# Side-chain swaps in a minibinder against an actinomycete HEAT repeat protein

An isoleucine, set on a helix among other nonpolar side chains and one turn from a lysine, marked the centre of the binding site. The target was a HEAT repeat protein from Actinomycetes, and the starting design was a 72-residue minibinder with three helices.

Target sequence: MGAASSAKVLATGSAWRLTGRAAAGRRLVDAVNQGSENEQTIAAIFLVKAGDRAVPLIHEGLTAYEPSPTLVEILGSIGTDTARLELQRVASNGSPDLAQAAQRALRTLDEIDRSQS

Starting binder sequence: MDSALDILFSTPLAKRFRRKKNEYRRSVPSLESSSSGGGGDDDPEEVFELKVLIREFDDILEAMKKRVRRRR

Co-folded model of the target and the binder:
């Protein structure tokens, strides 16, 4: 991962939104794991917006690289049943930091669900 | 819906989105000052990119609100 600027991550996210190409999506995940705070946050926009389409890419990023807890937070913001399933896997199998983030995300989603009953 | 939205916007990622939006708004003086962005047809590339980013942050925050409303 090179020294990508905010503009480059924005362009990558826009391209992924337009084309769906897996390579662009993987570059967004790489930006979350390896980028500056700005790059992470911009990439997260596109991953959260994509919803379930991002979950397989996030799963790959959690298993293939030195993963950032921000990927887990993205799953929490997606908040679908698919994202919950991945959060449960991370809570059971992830490193202590990732598992804690996953547990917190799951509790937050439960709280949201209860507040809407 | 206030309780669900309060919980949603208390999450670390939602706080980061809002914080970065505010940071980018401060980086575009024409958006924050009385000298508005009515400088004609051609913003500098850096200003255009910041305006796009600010819009993306607004859109993601709205999308997250809509997603919460749809879970029921």
């Amino acid at each position: 991962m090179g020294a990508a600027s905010s503009a480059k991550v924005l362009a990558t996210g826009s391209a992924w939104r337009l084309t769906g190409r897996a390579a662009a999506g993987r570059r967004l995940v790489d930006a979350v794991n390896q980028g500056s705070e700005n790059e992470q946050t911009i990439a997260a926009i596109f991953l959260v917006k994509a919803g379930d389409r991002a979950v397989p890419l996030i799963h790959e990023g959690l298993t293939a690289y030195e993963p950032s807890p921000t990927l887990v937070e993205i799953l929490g913001s997606i908040g679908t049943d698919t994202a919950r399933l991945e959060l449960q896997r991370v809570a059971s199998n992830g490193s202590p930091d990732l598992a804690q983030a996953a547990q917190r995300a799951l509790r937050t989603l439960d709280e949201i669900d209860r507040s809407q009953s | 819906m206030d309780s669900a939205l309060d919980i949603l916007f208390s999450t670390p990622l939602a706080k980061r989105f809002r914080r970065k939006k505010n940071e980018y708004r401060r980086s575009v003086p024409s958006l924050e000052s009385s000298s508005s962005g009515g400088g004609g047809d051609d913003d500098p590339e850096e200003v255009f990119e910041l305006k796009v980013l600010i819009r993306e942050f607004d859109d993601i925050l709205e999308a997250m609100k809509k997603r919460v409303r749809r879970r029921r």

All structures and outcomes were computed, and none was confirmed by experiment.

In the starting model, the binder's second and third helices met over that isoleucine, target Ile45, while both ends of the binder lay against the target's C-terminal helix. Each variant was built on and compared with the incumbent, the best design up to that point. Its swaps were carried forward only if it became the new incumbent.

## The first two helices

Swapping in p.Ala4Ser left the design an equally good predicted binder. Ala4, in the binder's first helix, had rested against target Gln116, whereas serine only grazed target Ile112, Ser115 and Gln116. The added hydroxyl found no hydrogen-bond partner on the target, and this edge appeared to accept either small residue. The starting design remained the incumbent.

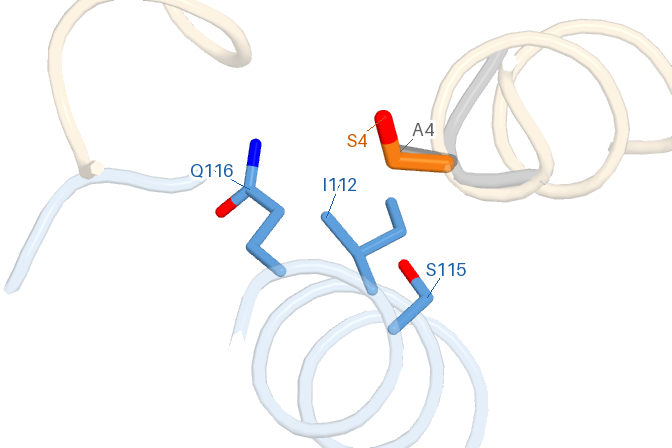
The p.Ala4Ser swap beside target Ile112, Ser115 and Gln116, with the old side chain gray, the new one orange and target residues blue. Each close-up shows one of several predicted models, with close polar atoms joined by dashes; the text counts only contacts that most of the models share.

Predicted binding under p.Arg16Lys with p.Tyr24Phe, both in the second helix, was preserved. Binder Arg16 had formed hydrogen bonds to target Gln40, Thr41 and Thr70. Lysine kept the Thr70 bond, leaned on Thr41 and formed a salt bridge with target Glu73, plausibly an even trade. Binder position 24 made only glancing contact with or without its hydroxyl. Neither swap was retained.

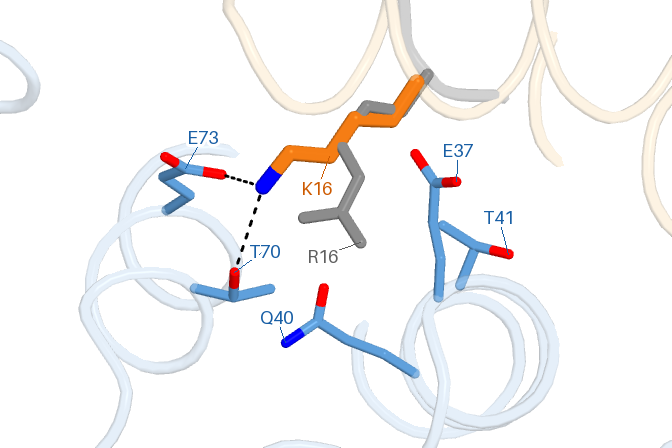
The p.Arg16Lys swap among target Gln40, Thr41, Thr70 and Glu73.

## The central patch and its polar rim

Here p.Phe57Leu raised predicted binding, and the variant became the incumbent. In the binder's third helix, Phe57 had covered target Thr41 and Ile45, while leucine engaged Ile45 alone. Elsewhere, binder Pro12 reached target Glu73 and binder Leu8 left target Ile112. The smaller hydrophobic side chain may have let the helices settle more comfortably, although the contacts did not establish this.

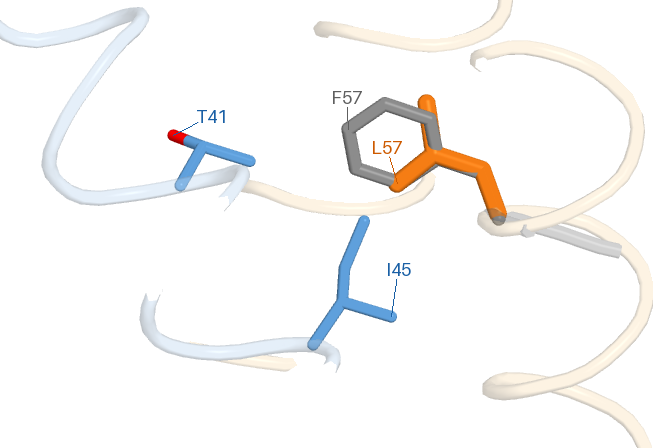
The p.Phe57Leu swap facing target Thr41 and Ile45.

Swapping in p.Lys20Ser and p.Leu57Trp made the design a far weaker predicted binder. Binder Lys20 had supplied a salt bridge to target Glu37, a hydrogen bond to Asn38 and contact with Thr41, while binder Leu57 lay against target Ile45. The variant could not be placed reliably on the target. Lost polar contacts, crowding by tryptophan or both could have been responsible.

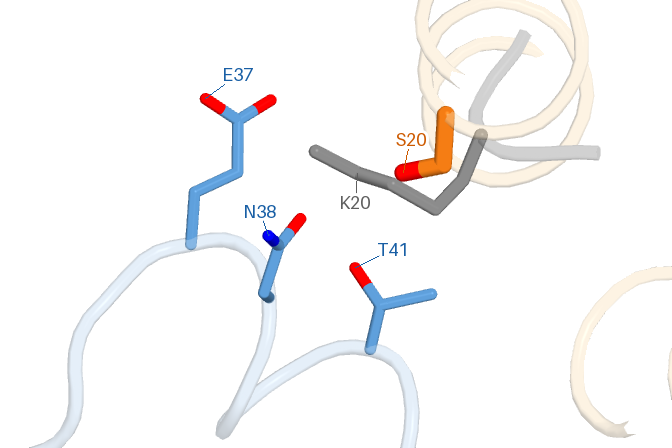
The site of p.Lys20Ser, with target Glu37, Asn38 and Thr41.

Modelled binding under p.Glu56Gln was preserved, and the incumbent stood. Glu56, in the binder's third helix, had formed salt bridges with target Arg17 and Lys49 while lying across Ile45. Glutamine, neutral but equally long, kept the Ile45 contact and hydrogen-bonded to Lys49. A negative charge therefore seemed dispensable at this position.

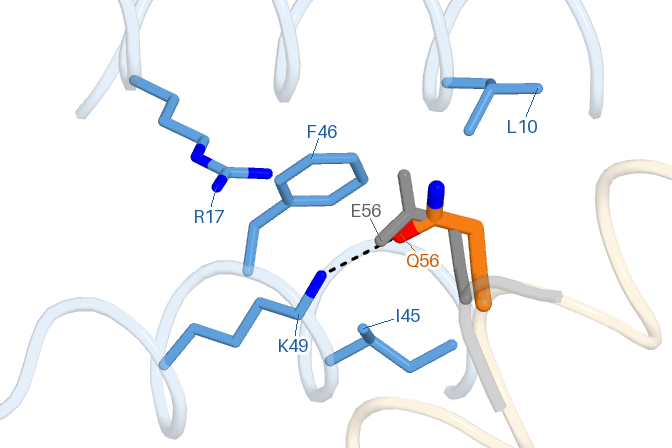
The p.Glu56Gln swap near target Arg17, Ile45 and Lys49.

The p.Leu53Pro swap sharply lowered predicted binding. Binder Leu53 had nestled against target Leu10 and Ile42, and with proline no dependable arrangement of the complex emerged. Proline lacks the backbone amide hydrogen needed within a helix, so the swap probably distorted the third helix as well as removing a hydrophobic contact.

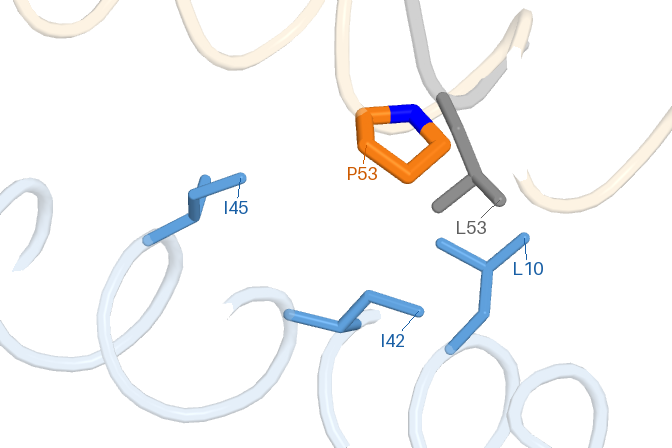
The site of p.Leu53Pro, with target Leu10, Ile42 and Ile45.

Swapping in p.Phe17Leu gave a much weaker binder in the prediction. From the binder's second helix, Phe17 had spanned target Thr41, Ala44 and Ile45, but leucine merely brushed Thr41 and Ile45. Binder Pro12, Leu13 and Glu56 also lost contacts. The broad ring apparently filled a space that leucine could not, so the same substitution that had helped at position 57 was costly here.

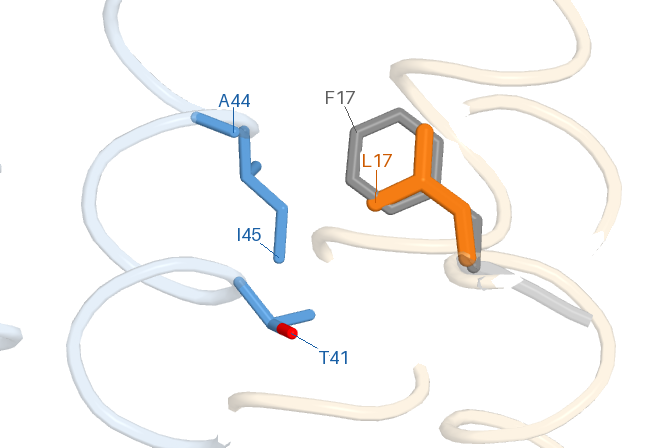
The p.Phe17Leu swap over target Thr41, Ala44 and Ile45.

Computed binding under p.Glu56Asp was severely impaired. The shorter acid kept the contact with target Ile45 and the salt bridge to Lys49, but lost the bridge to Arg17. That loss alone was an unlikely cause, since glutamine had also given it up. Shortening may instead have shifted the binder: among other rearrangements, its Leu13, Val52 and Arg71 lost contact with target Ala44, Leu10 and Gly79, respectively.

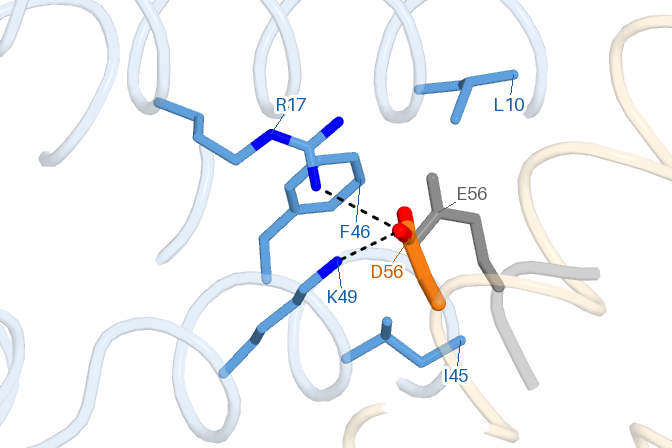
The p.Glu56Asp swap near target Leu10, Arg17, Ile45 and Lys49.

## The target's C-terminal helix

Together, p.Leu57Phe and p.Val68Lys greatly lowered predicted binding. Binder Leu57 had touched target Ile45, and binder Val68 had met target Ile112 while making a backbone hydrogen bond to Gln116. Neither replacement held a lasting contact. Restoring phenylalanine undid an earlier gain, and a charge beside nonpolar Ile112 plausibly added to the cost, although the lysine was never tested alone.

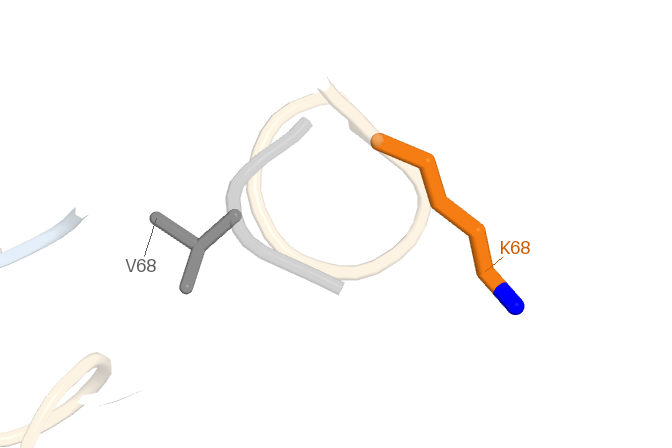
The p.Val68Lys swap, with the old binder laid onto the new pose and no target residue close enough to draw.

Swapping in p.Ile7Lys and p.Ser30Glu produced a weaker predicted binder. Ile7, in the binder's first helix, had lain against target Glu111 and Ile112, and lysine retained only Glu111. Binder position 30, in a loop, had no persistent target contact in either form. Reduced hydrophobic contact at position 7 was the more obvious explanation, but binder Leu8 regained Ile112 and the swaps were not separated.

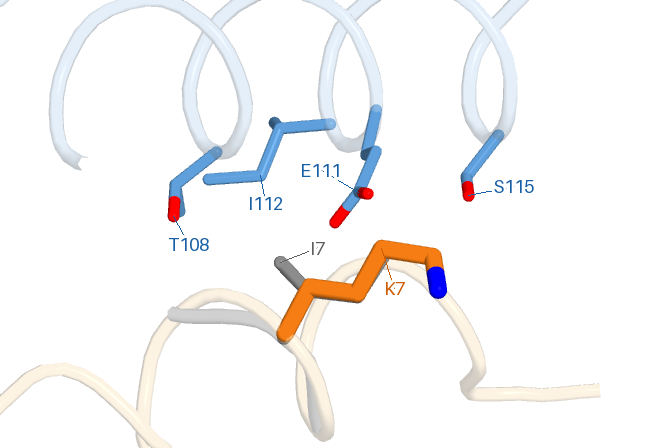
The p.Ile7Lys swap beside target Thr108, Glu111, Ile112 and Ser115.

## The middle of the third helix

Predicted binding under p.Met64Thr was impaired. Binder Met64 had lightly touched target Val48 and Ser77, whereas threonine engaged neither. Contacts also changed at a distance, including loss of the salt bridge from binder Lys20 to target Glu37. Threonine is shorter, β-branched and less favorable in helices, so either reduced reach or altered helix geometry could have contributed.

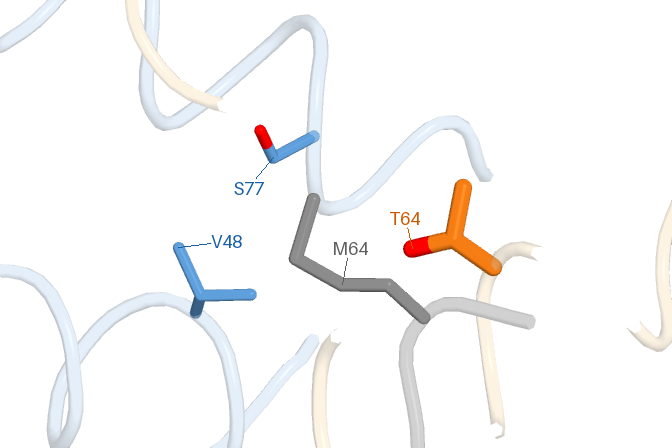
The p.Met64Thr swap opposite target Val48 and Ser77.

Here p.Glu56Asp combined with p.Ile60Leu kept modelled binding steady, and the incumbent stayed. Binder Asp56 retained the salt bridge to target Lys49 but lost Arg17 and Ile45. Binder Leu60, like isoleucine before it, contacted target Ile45, Val48 and Lys49. Because aspartate alone had been very costly in the same incumbent, leucine evidently compensated for it. Its different branching may have accommodated the shorter neighbor, though the contacts revealed no clear mechanism.

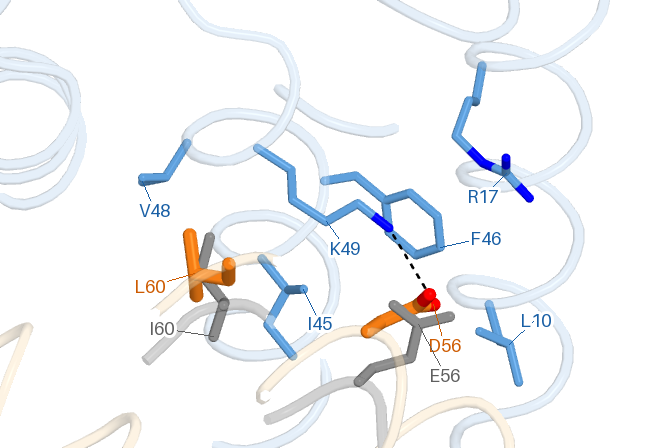
The p.Glu56Asp and p.Ile60Leu swaps with target Arg17, Ile45, Val48 and Lys49.

## The outer ends of the interface

Swapping in p.Arg71Lys left an equally good predicted binder, and the swap was not kept. Near the binder's C terminus, lysine preserved the hydrogen bond to the backbone of target Gly79 but lost arginine's salt bridge to target Asp113. Both side chains sat near the like charge of target Arg84. The peripheral salt bridge thus appeared to contribute little.

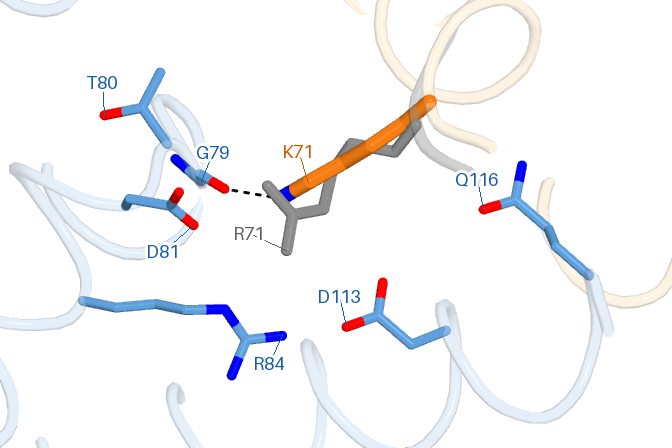
The p.Arg71Lys swap among target Gly79, Arg84 and Asp113.

Computed binding under p.Arg69Leu was improved, and this variant took over as incumbent. Binder position 69, late in the third helix, only skimmed target Gln116 before and after the swap, so the contacts did not explain the gain. Removing a charge from this strongly basic stretch may have steadied the helix.

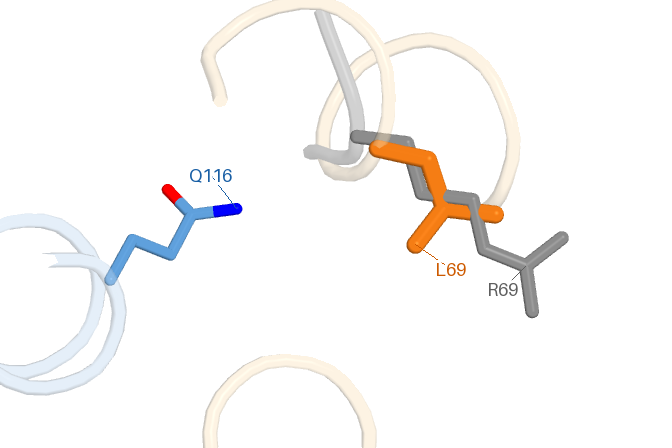
The p.Arg69Leu swap next to target Gln116.

Jointly, p.Glu45Phe and p.Glu49Val raised predicted binding, and both entered the incumbent. Early in the binder's third helix, Glu45 had made no stable contact and Glu49 had only grazed target Ala3 and Ala7. Both new side chains settled against target Ala3. Binder Tyr24, Glu46 and Leu50 gained contacts with target Asn38, Ala3 and Met1, respectively, while binder Glu56 lost its bridge to target Arg17. Nonpolar residues probably suited this alanine-rich surface better than carboxylates, but neither swap could be credited individually.

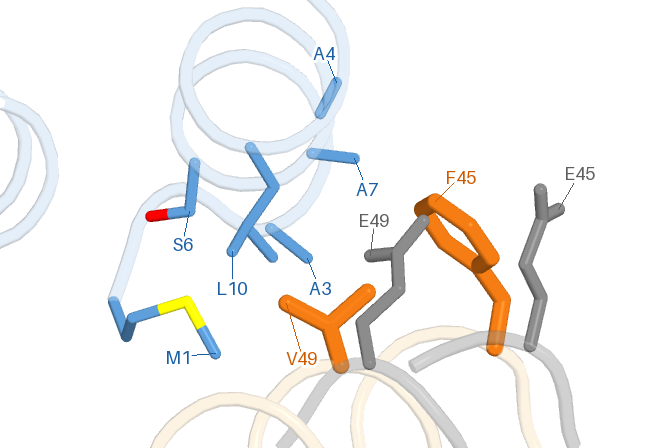
The p.Glu45Phe and p.Glu49Val swaps near target Met1, Ala3, Ala7 and Leu10.

Swapping in p.Ala4Ser with p.Arg71Lys gave an equally good binder by prediction, leaving the incumbent unchanged. Binder Ser4 stayed against target Gln116 but lacked alanine's backbone hydrogen bond to Ser115. Binder Lys71 gave up the salt bridge to target Asp113 and the close approach to Arg84, keeping only faint contacts. Both swaps were thus tolerated together, as they had been separately.

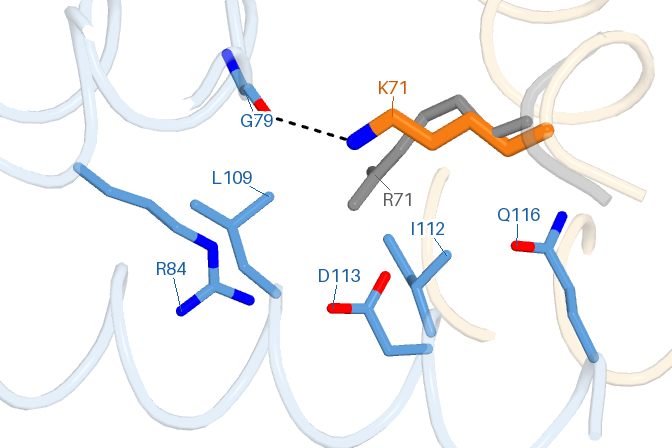
The p.Arg71Lys swap with target Gly79, Arg84, Asp113 and Gln116.

## The interface as a whole

The best design carried p.Glu45Phe, p.Glu49Val, p.Phe57Leu and p.Arg69Leu. It was predicted to bind far better than the starting design, and its interface was modelled with confidence.

Final binder sequence: MDSALDILFSTPLAKRFRRKKNEYRRSVPSLESSSSGGGGDDDPFEVFVLKVLIRELDDILEAMKKRVLRRR

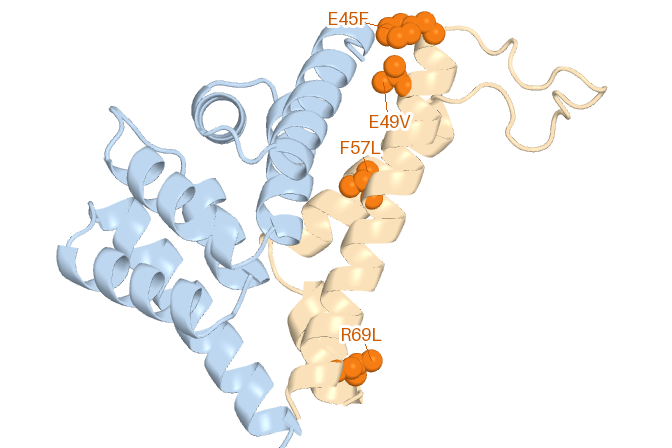
The final complex, with the target pale blue, the binder pale orange and side chains that differ from the start shown as orange spheres.

The predictions favored a closely fitted hydrophobic core around target Ile45. On the binder, this meant an aromatic ring at position 17, leucine rather than phenylalanine at 57, leucine at 53, a branched aliphatic residue at 60 and methionine over threonine at 64. They also favored a nonpolar pair at binder positions 45 and 49, facing target Ala3, and leucine over arginine at binder position 69.

At the rim, the favored designs kept long basic side chains at binder positions 16 and 20, near target Thr70 and Glu37. Binder position 56 accepted glutamate or glutamine opposite target Lys49, but aspartate only alongside binder Leu60. Binder positions 4 and 71 tolerated conservative swaps.

The predictions argued against proline within the third helix and against shrinking binder Phe17. With less certainty, because the evidence came from paired swaps, they also disfavored serine at binder position 20, tryptophan at 57, and lysine at 7 or 68 near target Ile112.